Edits to a minibinder against a Bacteroidota PsbP C-terminal domain-containing protein

The starting design is a 71-residue minibinder that lays its second helix across a PsbP C-terminal domain-containing protein from Bacteroidota. All structures and binding outcomes here are computed, and none is measured.

Target: MKTTVTSLLFIASLFMSTTIFAQSTMKEYKAGHTFNISLPDYMSKTADLNSSAAIQYKNVVKDIYGVVIFDTKEELKLLEMNYTSTNEFYEDFIKDFLKDEEKRSVSAPKSTKKGDISFIEVEATYFDKEINNTIYYLIGVVETKTAFYKVLSWASIDNKDKYKADFQKILYSIKE

Starting design: MRYEDLDPEDREIYRLAYSEAEKAFKRIKADSGSGFYSGSGSLSSSDEELFERLLDFFLKQAEIPRAPRRR

Computed backbone of the complex, before any changes:
């Protein structure tokens, strides 16, 4: 290979190393009944995205948003809505999520366990006619000993590659 | 907040959540066997609380976060 190709690979390596060093600093918050979550320091807490969320976050300049909604197992028991698994809660949620939206797409779920906490990660998109663009969601369902959580972070599809890793950091930071 | 005070988008969210809450409530009452006993047509205090909790649960479900249209 010519020297130019070697220089491109070195530049790409250096760029990736710089990207790693430039990744966002996370700040931890307490929210809801008794959970903690970490958000990038560029995120602001807000109250104007979803009236039911325990915590909501955004960055208007980056055009990125997120919410966490939860249901305690104690409350679900009172409602006779006992879920027997993280996957059962996930499937009940995802079946109707964006179901009437144009070009709805939902990835295969990815399950992970971190101590006693179960995570299901999924990606979803739809085409939003009002803004004439595709919206990207990074979605998590989280089961703890006490609750089920829905963690939704979203951006325009054009910003997916920039922020997906930070959305994943948010999701997997959930703890009690 | 009263239903009449909601804008049209919030009315649709409320209508969907109410429908799901009714279905769940009827299912719970049928499973408990109290349907044979409840002849009054009005809800008890505990039934009203159960329905309000169901409605709140389904309002959380129906309000799907989207790209802001007003933000």
């Amino acid at each position: 290979m010519k020297t130019t190709v070697t220089s491109l690979l070195f530049i790409a390596s250096l760029f990736m190393s710089t990207t790693i060093f430039a990744q966002s600093t996370m700040k931890e918050y307490k929210a809801g009944h008794t959970f903690n979550i970490s958000l990038p320091d560029y995120m602001s807490k807000t109250a104007d995205l979803n009236s039911s969320a325990a915590i909501q976050y955004k960055n208007v300049v980056k055009d990125i948003y997120g919410v966490v909604i939860f249901d305690t197992k104690e409350e679900l028991k009172l409602l006779e809505m006992n879920y027997t698994s993280t996957n059962e809660f996930y499937e009940d949620f995802i079946k109707d999520f964006l179901k009437d939206e144009e070009k709805r797409s939902v990835s295969a779920p990815k399950s992970t366990k971190k101590g006693d906490i179960s995570f299901i990660e999924v990606e979803a998109t739809y085409f939003d006619k009002e803004i004439n663009n595709t919206i990207y969601y990074l979605i998590g369902v989280v089961e703890t000993k006490t609750a089920f959580y829905k963690v939704l972070s979203w951006a325009s599809i054009d910003n997916k590659d920039k922020y997906k890793a930070d959305f994943q950091k948010i999701l997997y930071s959930i703890k009690e | 907040m009263r239903y009449e005070d909601l804008d049209p988008e919030d009315r649709e969210i409320y209508r969907l959540a109410y429908s799901e809450a009714e279905k769940a409530f009827k299912r719970i009452k049928a499973d408990s066997g109290s349907g044979f006993y409840s002849g009054s047509g009005s809800l008890s205090s505990s039934d009203e609380e159960l329905f309000e909790r169901l409605l709140d649960f389904f309002l959380k479900q129906a309000e799907i976060p989207r790209a802001p249209r007003r933000r």

Along that helix, the binder's Leu54, Phe57 and Phe58 cover a greasy patch around the target's Leu79 and Met81, while its Lys60 pairs with the target's Asp71. The first helix passes the target's Glu80, and an arginine-rich tail reaches the target's Glu101 and Glu130. Edits are always to the binder, and each trial builds on the incumbent, the best design so far.

Trial 1 makes Phe57Ile, Gln61Lys and Arg71Gln. Phe57 rests against the target's Asp71, Leu76, Leu79 and Met81, Gln61 hydrogen-bonds to the target's Lys150, and Arg71 has no steady partner. In predicted binding, this is a step backward. The variant has no reliable placement on the target, so the cause cannot be traced.

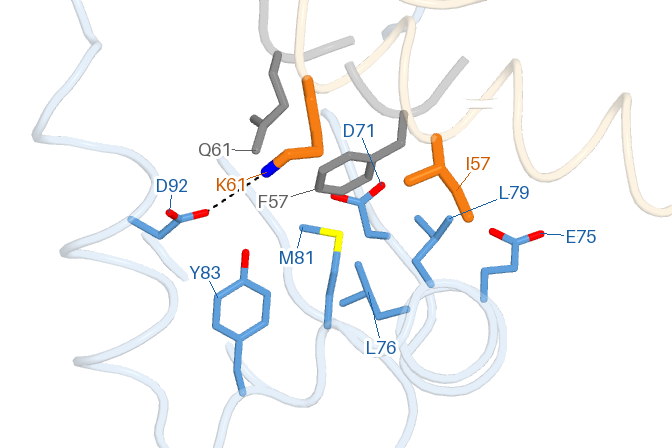
Phe57Ile and Gln61Lys near the target's Leu79, Met81 and Asp92, with old side chains gray, new ones orange and target residues blue. In every panel, a dashed line is a polar contact in that particular model; the text counts only contacts that most of the models share.

Trial 2 combines Ala24Pro, at a residue grazing the target's Met81, with Phe57Met on the greasy patch. Set against the incumbent, its predicted binding is far inferior. No dependable pose emerges. Proline may disrupt the first helix, though methionine could also contribute.

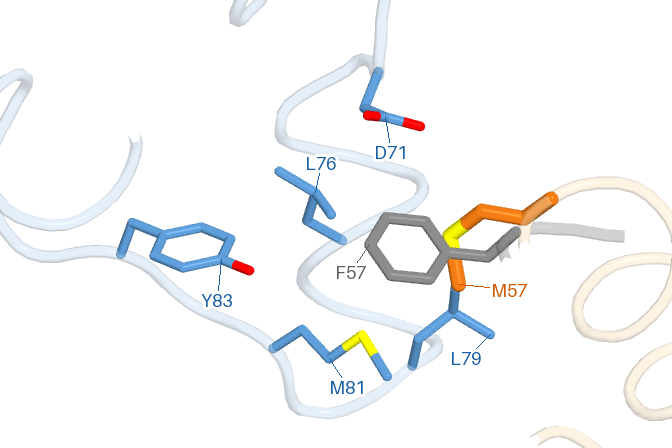
Phe57Met, laid onto the earlier pose, near the target's Leu76, Leu79 and Met81.

Trial 3 makes Ile28Glu and Arg66Glu. Ile28 leans on the target's Glu80, and Arg66 forms a salt bridge with its Glu101. The edits seem to strongly disfavor the modelled complex. The pose is uncertain, but placing acids beside acids plausibly brings repulsion.

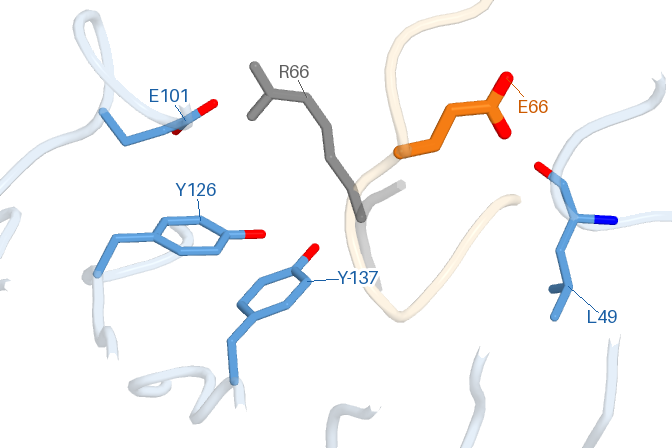
Arg66Glu near the target's Glu101, Tyr126 and Tyr137.

Trial 4 changes the same positions with Ile28Asn and Arg66Met, and adds Ala67Tyr where alanine brushes the target's Trp154. Predicted binding falls behind the incumbent's. The placement is again unreliable. No acid is added here, so lost packing at Ile28 may be a cost shared with trial 3.

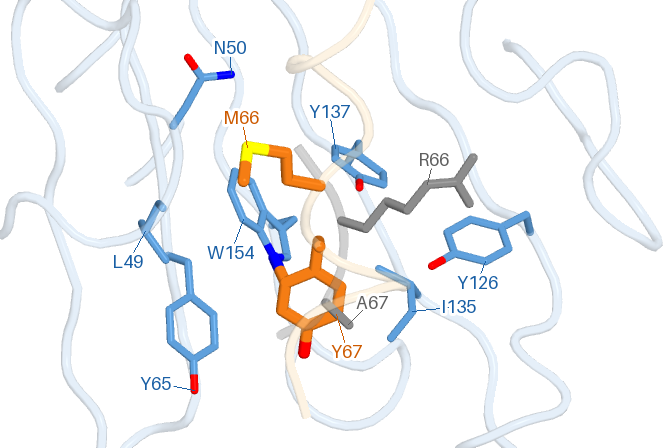
Ala67Tyr and Arg66Met near the target's Tyr126, Tyr137 and Trp154.

Trial 5 makes Phe57Val on the greasy patch, Arg66Met opposite the target's Glu101, and Pro65Ser. Pro65 nestles against the target's Val67, Leu152 and Trp154, and its backbone hydrogen-bonds to the target's Tyr137. Computed binding is far inferior. With no settled pose, the loss cannot be assigned to any one edit.

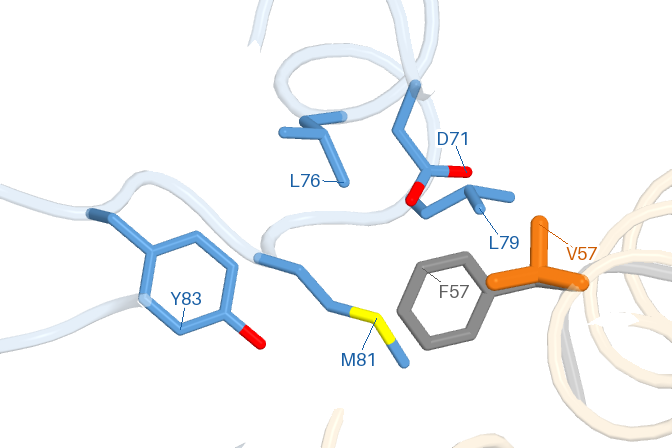
Phe57Val, laid onto the earlier pose, near the target's Leu76, Leu79 and Met81.

Trial 6 makes Asp31Arg, Leu54Phe and Pro65Ser. Asp31 sits near the like-charged target Glu80, Leu54 touches the target's Leu79, and Pro65 lies against the target's strands. The edits seem to favor the modelled complex, and all are carried forward. Arg31 forms a salt bridge with Glu80, Phe54 spans the target's Leu79 and Met81, and Ser65 makes a backbone-to-backbone hydrogen bond with the target's Leu98. The pose shifts, bringing the binder's Ile64 onto the target's Ile69 and Leu152 and breaking the Arg66 salt bridge. Better charge matching and fuller hydrophobic cover probably help, though no edit is isolated.

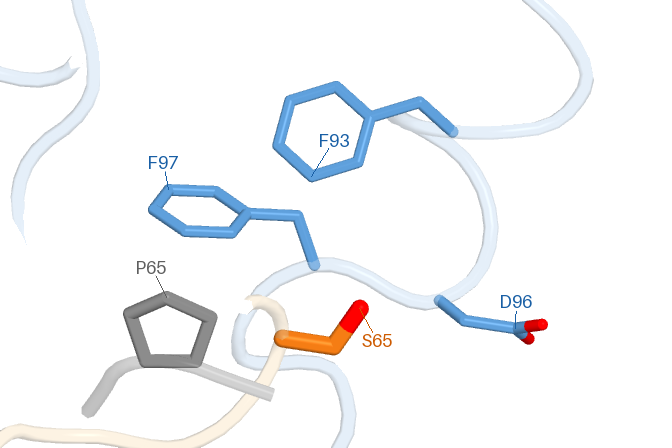
Pro65Ser, with the old binder laid onto the new pose, near the target's Phe93, Asp96 and Phe97.

Trial 7 pairs Leu59Ile, which has no steady partner, with Gln61Lys, where glutamine hydrogen-bonds to the target's Lys150. Predicted binding improves, and both edits stay. Ile59 makes no lasting contact, while Lys61 forms a salt bridge with the target's Asp92, despite the target's nearby Lys95. That pairing is the likelier source of the gain, although the same lysine belonged to a losing combination in trial 1.

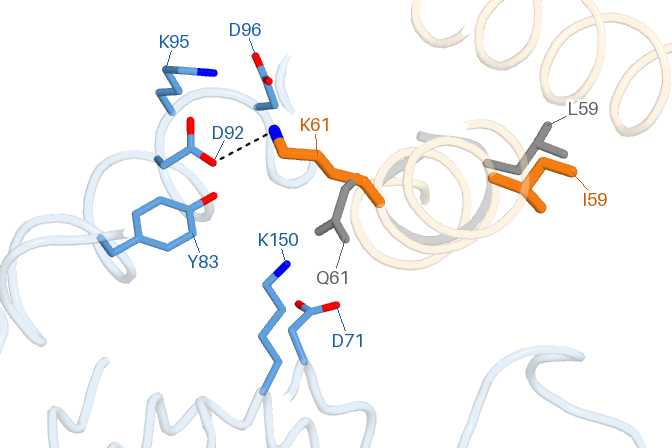
Gln61Lys and Leu59Ile near the target's Asp92, Lys95 and Lys150.

Trial 8 makes Lys60Gly and Ser65Asn. Lys60 lies along the target's Ser52 and Ile69, hydrogen-bonds to its Phe70 backbone and pairs with its Asp71. Ser65 meets the target's Asp96 and Leu98. The variant's predicted binding is far inferior. Asn65 keeps the serine's contacts, but Gly60 offers only a backbone hydrogen bond to Ser52. Losing the lysine, for a residue that also weakens helices, is the probable cause.

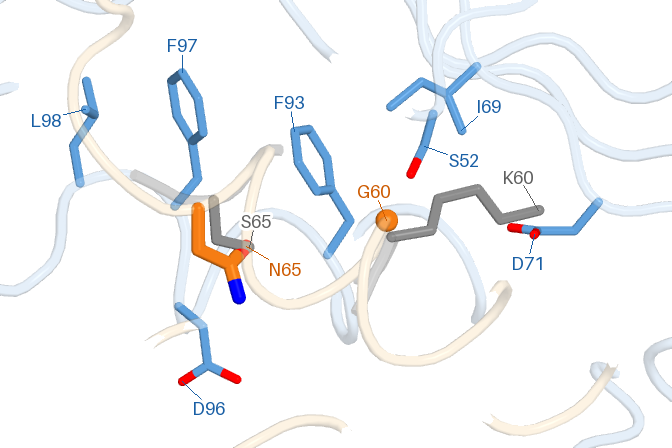
Ser65Asn and Lys60Gly near the target's Ser52, Asp71, Asp96 and Leu98.

Trial 9 makes Arg31Tyr, Glu63His and Pro68Tyr. Arg31 pairs with the target's Glu80, Glu63 engages its Asn50 and Ser51, and Pro68 sits on its Tyr137 and Trp154. The edits seem to strongly disfavor the modelled complex. Tyr31 finds no partner, His63 hydrogen-bonds only to the target's Ser52, and Tyr68 merely skims the aromatic rings. Compact proline may fit those rings better, but all these sites weaken together.

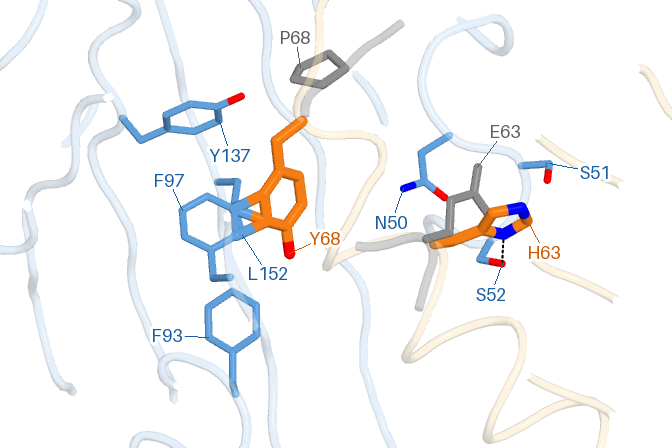
Pro68Tyr and Glu63His near the target's Asn50, Ser51, Ser52 and Tyr137.

Trial 10 makes Ala24Gly, Arg53Leu and Phe57Val. Ala24 grazes the target's Met81, Arg53 pairs with its Glu75 and touches its Leu78, and Phe57 covers the greasy patch. In predicted binding, this is an improvement, and it becomes the incumbent. Gly24 has no steady contact. Leu53 and Val57 both pack against the target's Glu75 and Leu79, Val57 also reaches Met81, and the binder's Ile28 gains Leu79. Valine was part of a loss in trial 5, so its success may depend on the neighboring Leu53 and Phe54 sharing the patch.

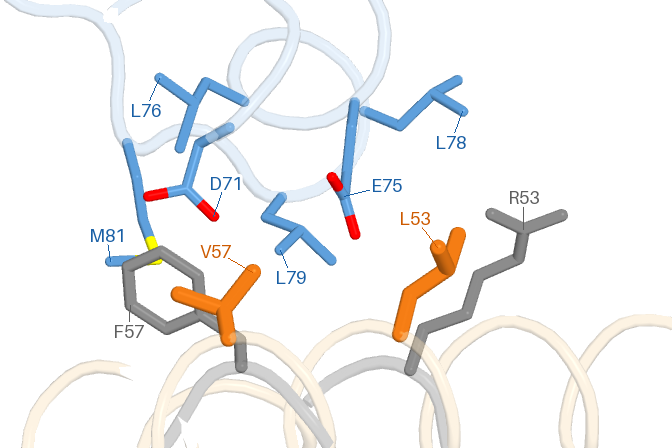
Phe57Val and Arg53Leu near the target's Glu75, Leu79 and Met81.

Trial 11 makes Asp7Glu and Asp10Leu, both without steady partners, and Ala67Glu, where alanine rests on the target's Tyr126. Predicted binding takes a large step backward. Glu67 only brushes the target's Asn50, and the pose shifts. The binder loses both the Ser65 bond to the target's Leu98 and the Arg70 salt bridge to the target's Asp128. A larger, charged residue at position 67 may dislodge the tail, though the other edits could affect the fold.

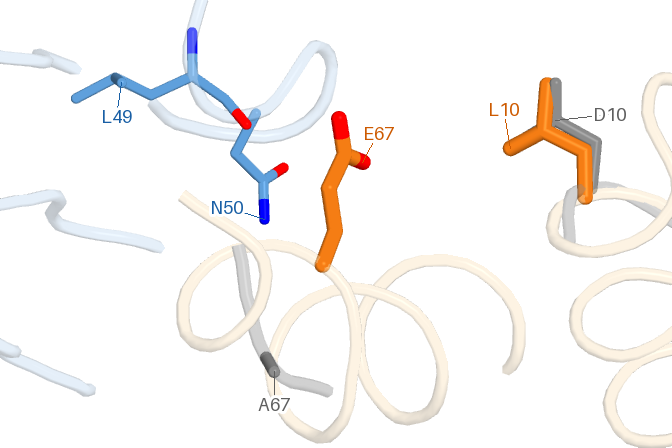
Ala67Glu and Asp10Leu, with the old binder laid onto the new pose, and the target's Leu49 and Asn50.

Trial 12 makes Arg31Glu, Glu63Gln and Arg70Tyr. The arginines pair with the target's Glu80 and Asp128 respectively, and Glu63 grips the target's loop from Asn50 to Ser52. Predicted binding is about the same, so the incumbent stays. Glu31 faces a like charge, while Gln63 keeps hydrogen bonds to Ser51 and Ser52. Tyr70 settles against the target's Asp48, Leu49 and Tyr65, and the binder's Arg71 takes over Asp128 and adds the target's Glu130. Gains may offset losses, or the Glu80 pairing may matter little.

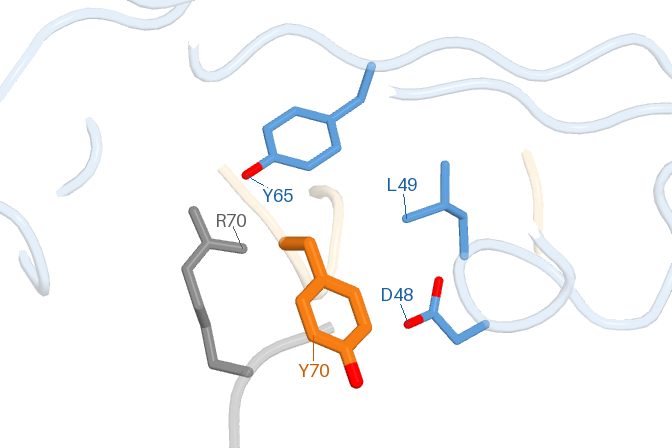
Arg70Tyr, with the old binder laid onto the new pose, near the target's Asp48, Leu49 and Tyr65.

Trial 13 makes Ala30Ser and Ser32Arg at first-helix positions with no steady partners. The edits seem to leave the modelled complex about as favorable, and they are not kept. Arg32 forms a salt bridge with the target's Glu80, perhaps adding little because the binder's Arg31 already serves that acid.

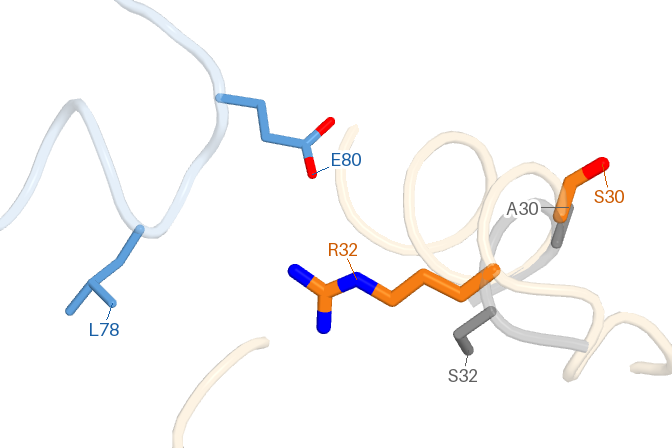
Ser32Arg and Ala30Ser near the target's Leu78 and Glu80.

Trial 14 makes Asp10Pro, away from the interface, with Leu53Phe and Phe54Leu, which both touch the target's Leu79. Predicted binding drops sharply, and no trustworthy pose remains. Proline may damage the first helix, or the swapped side chains may fit the patch poorly.

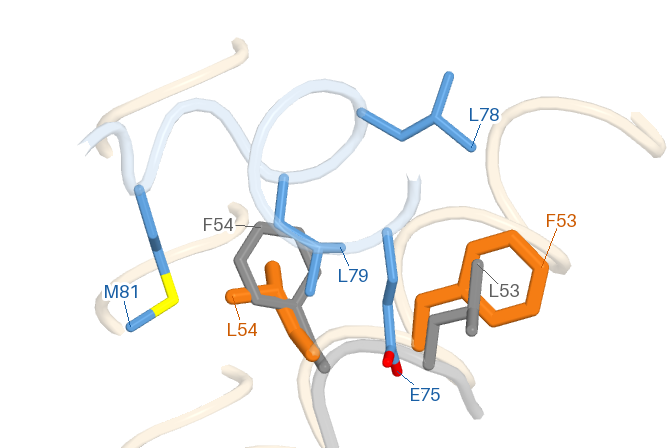
Leu53Phe and Phe54Leu near the target's Glu75, Leu79 and Met81.

Trial 15 makes Ile59Asp, Lys61Arg and Ser65His. Ile59 grazes the target's Ser52, Lys61 pairs with its Asp92, and Ser65 meets its Asp96 and Leu98. Computed binding is far inferior. Arg61 keeps Asp92 and adds the target's Asp71 and Tyr83, but approaches the target's positive Lys150. His65 packs on the target's Phe93, Asp96 and Phe97 without the Leu98 bond, and the binder's Arg70 loses the target's Asp128. The added contacts apparently do not repay these losses, and Asp59 may also weaken the helix.

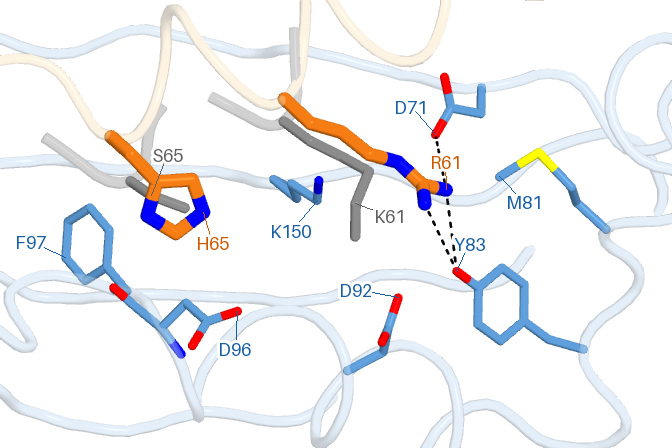
Lys61Arg and Ser65His near the target's Asp71, Asp92, Asp96 and Lys150.

Trial 16 makes Glu63Gln at the target's Ser51 loop, Ser65Tyr beside its Asp96 and Leu98, and Arg66Trp, where arginine skims its Leu98 and Tyr137. The edits seem to strongly disfavor the modelled complex. Gln63 keeps hydrogen bonds to the loop, and Trp66 finds no partner. Like histidine, Tyr65 moves onto the target's Phe93 and Phe97, and the links to Leu98 and Asp128 disappear. The repeated pattern suggests that a ring at position 65 displaces the tail.

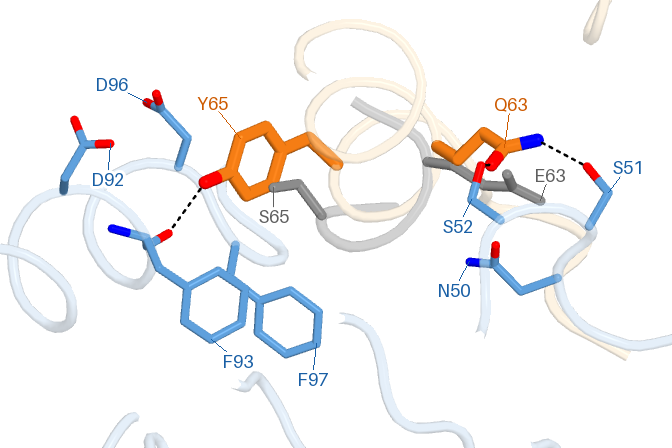
Glu63Gln and Ser65Tyr near the target's Ser51, Ser52, Phe93 and Phe97.

The best design overall comes from trial 10 and carries Ala24Gly, Asp31Arg, Arg53Leu, Leu54Phe, Phe57Val, Leu59Ile, Gln61Lys and Pro65Ser. Its interface is confidently modelled, and it is predicted to bind far better than the start.

Final design: MRYEDLDPEDREIYRLAYSEAEKGFKRIKARSGSGFYSGSGSLSSSDEELFELFLDVFIKKAEISRAPRRR

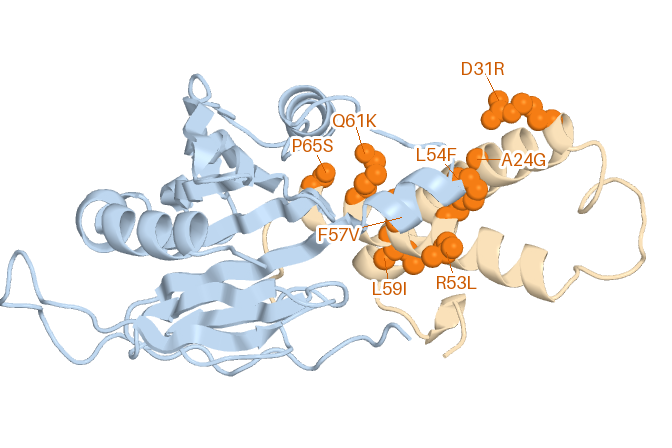
The final complex, with the target pale blue, the binder pale orange and the side chains that differ from the start as orange spheres.

The predictions favor a hydrophobic face over the target's Leu79 and Met81, supplied by the binder's Ile28, Leu53, Phe54, Val57 and Phe58, with its Ile64 against the target's Ile69, Phe93 and Leu152. They favor lysines at binder positions 60 and 61 for the target's Asp71 and Asp92, and a hydrogen-bonding glutamate, or possibly glutamine, at 63 for the target's Ser51 and Ser52. Serine at 65, alanine at 67 and proline at 68 appear to keep the tail seated, with an arginine reaching the target's Asp128. Arginine at 31 suits the target's Glu80 but seems dispensable. The predictions argue against removing Lys60, polar residues at 28, rings at 65, larger residues at 67 or 68, and prolines in the first helix, though each of these was tried only alongside other edits.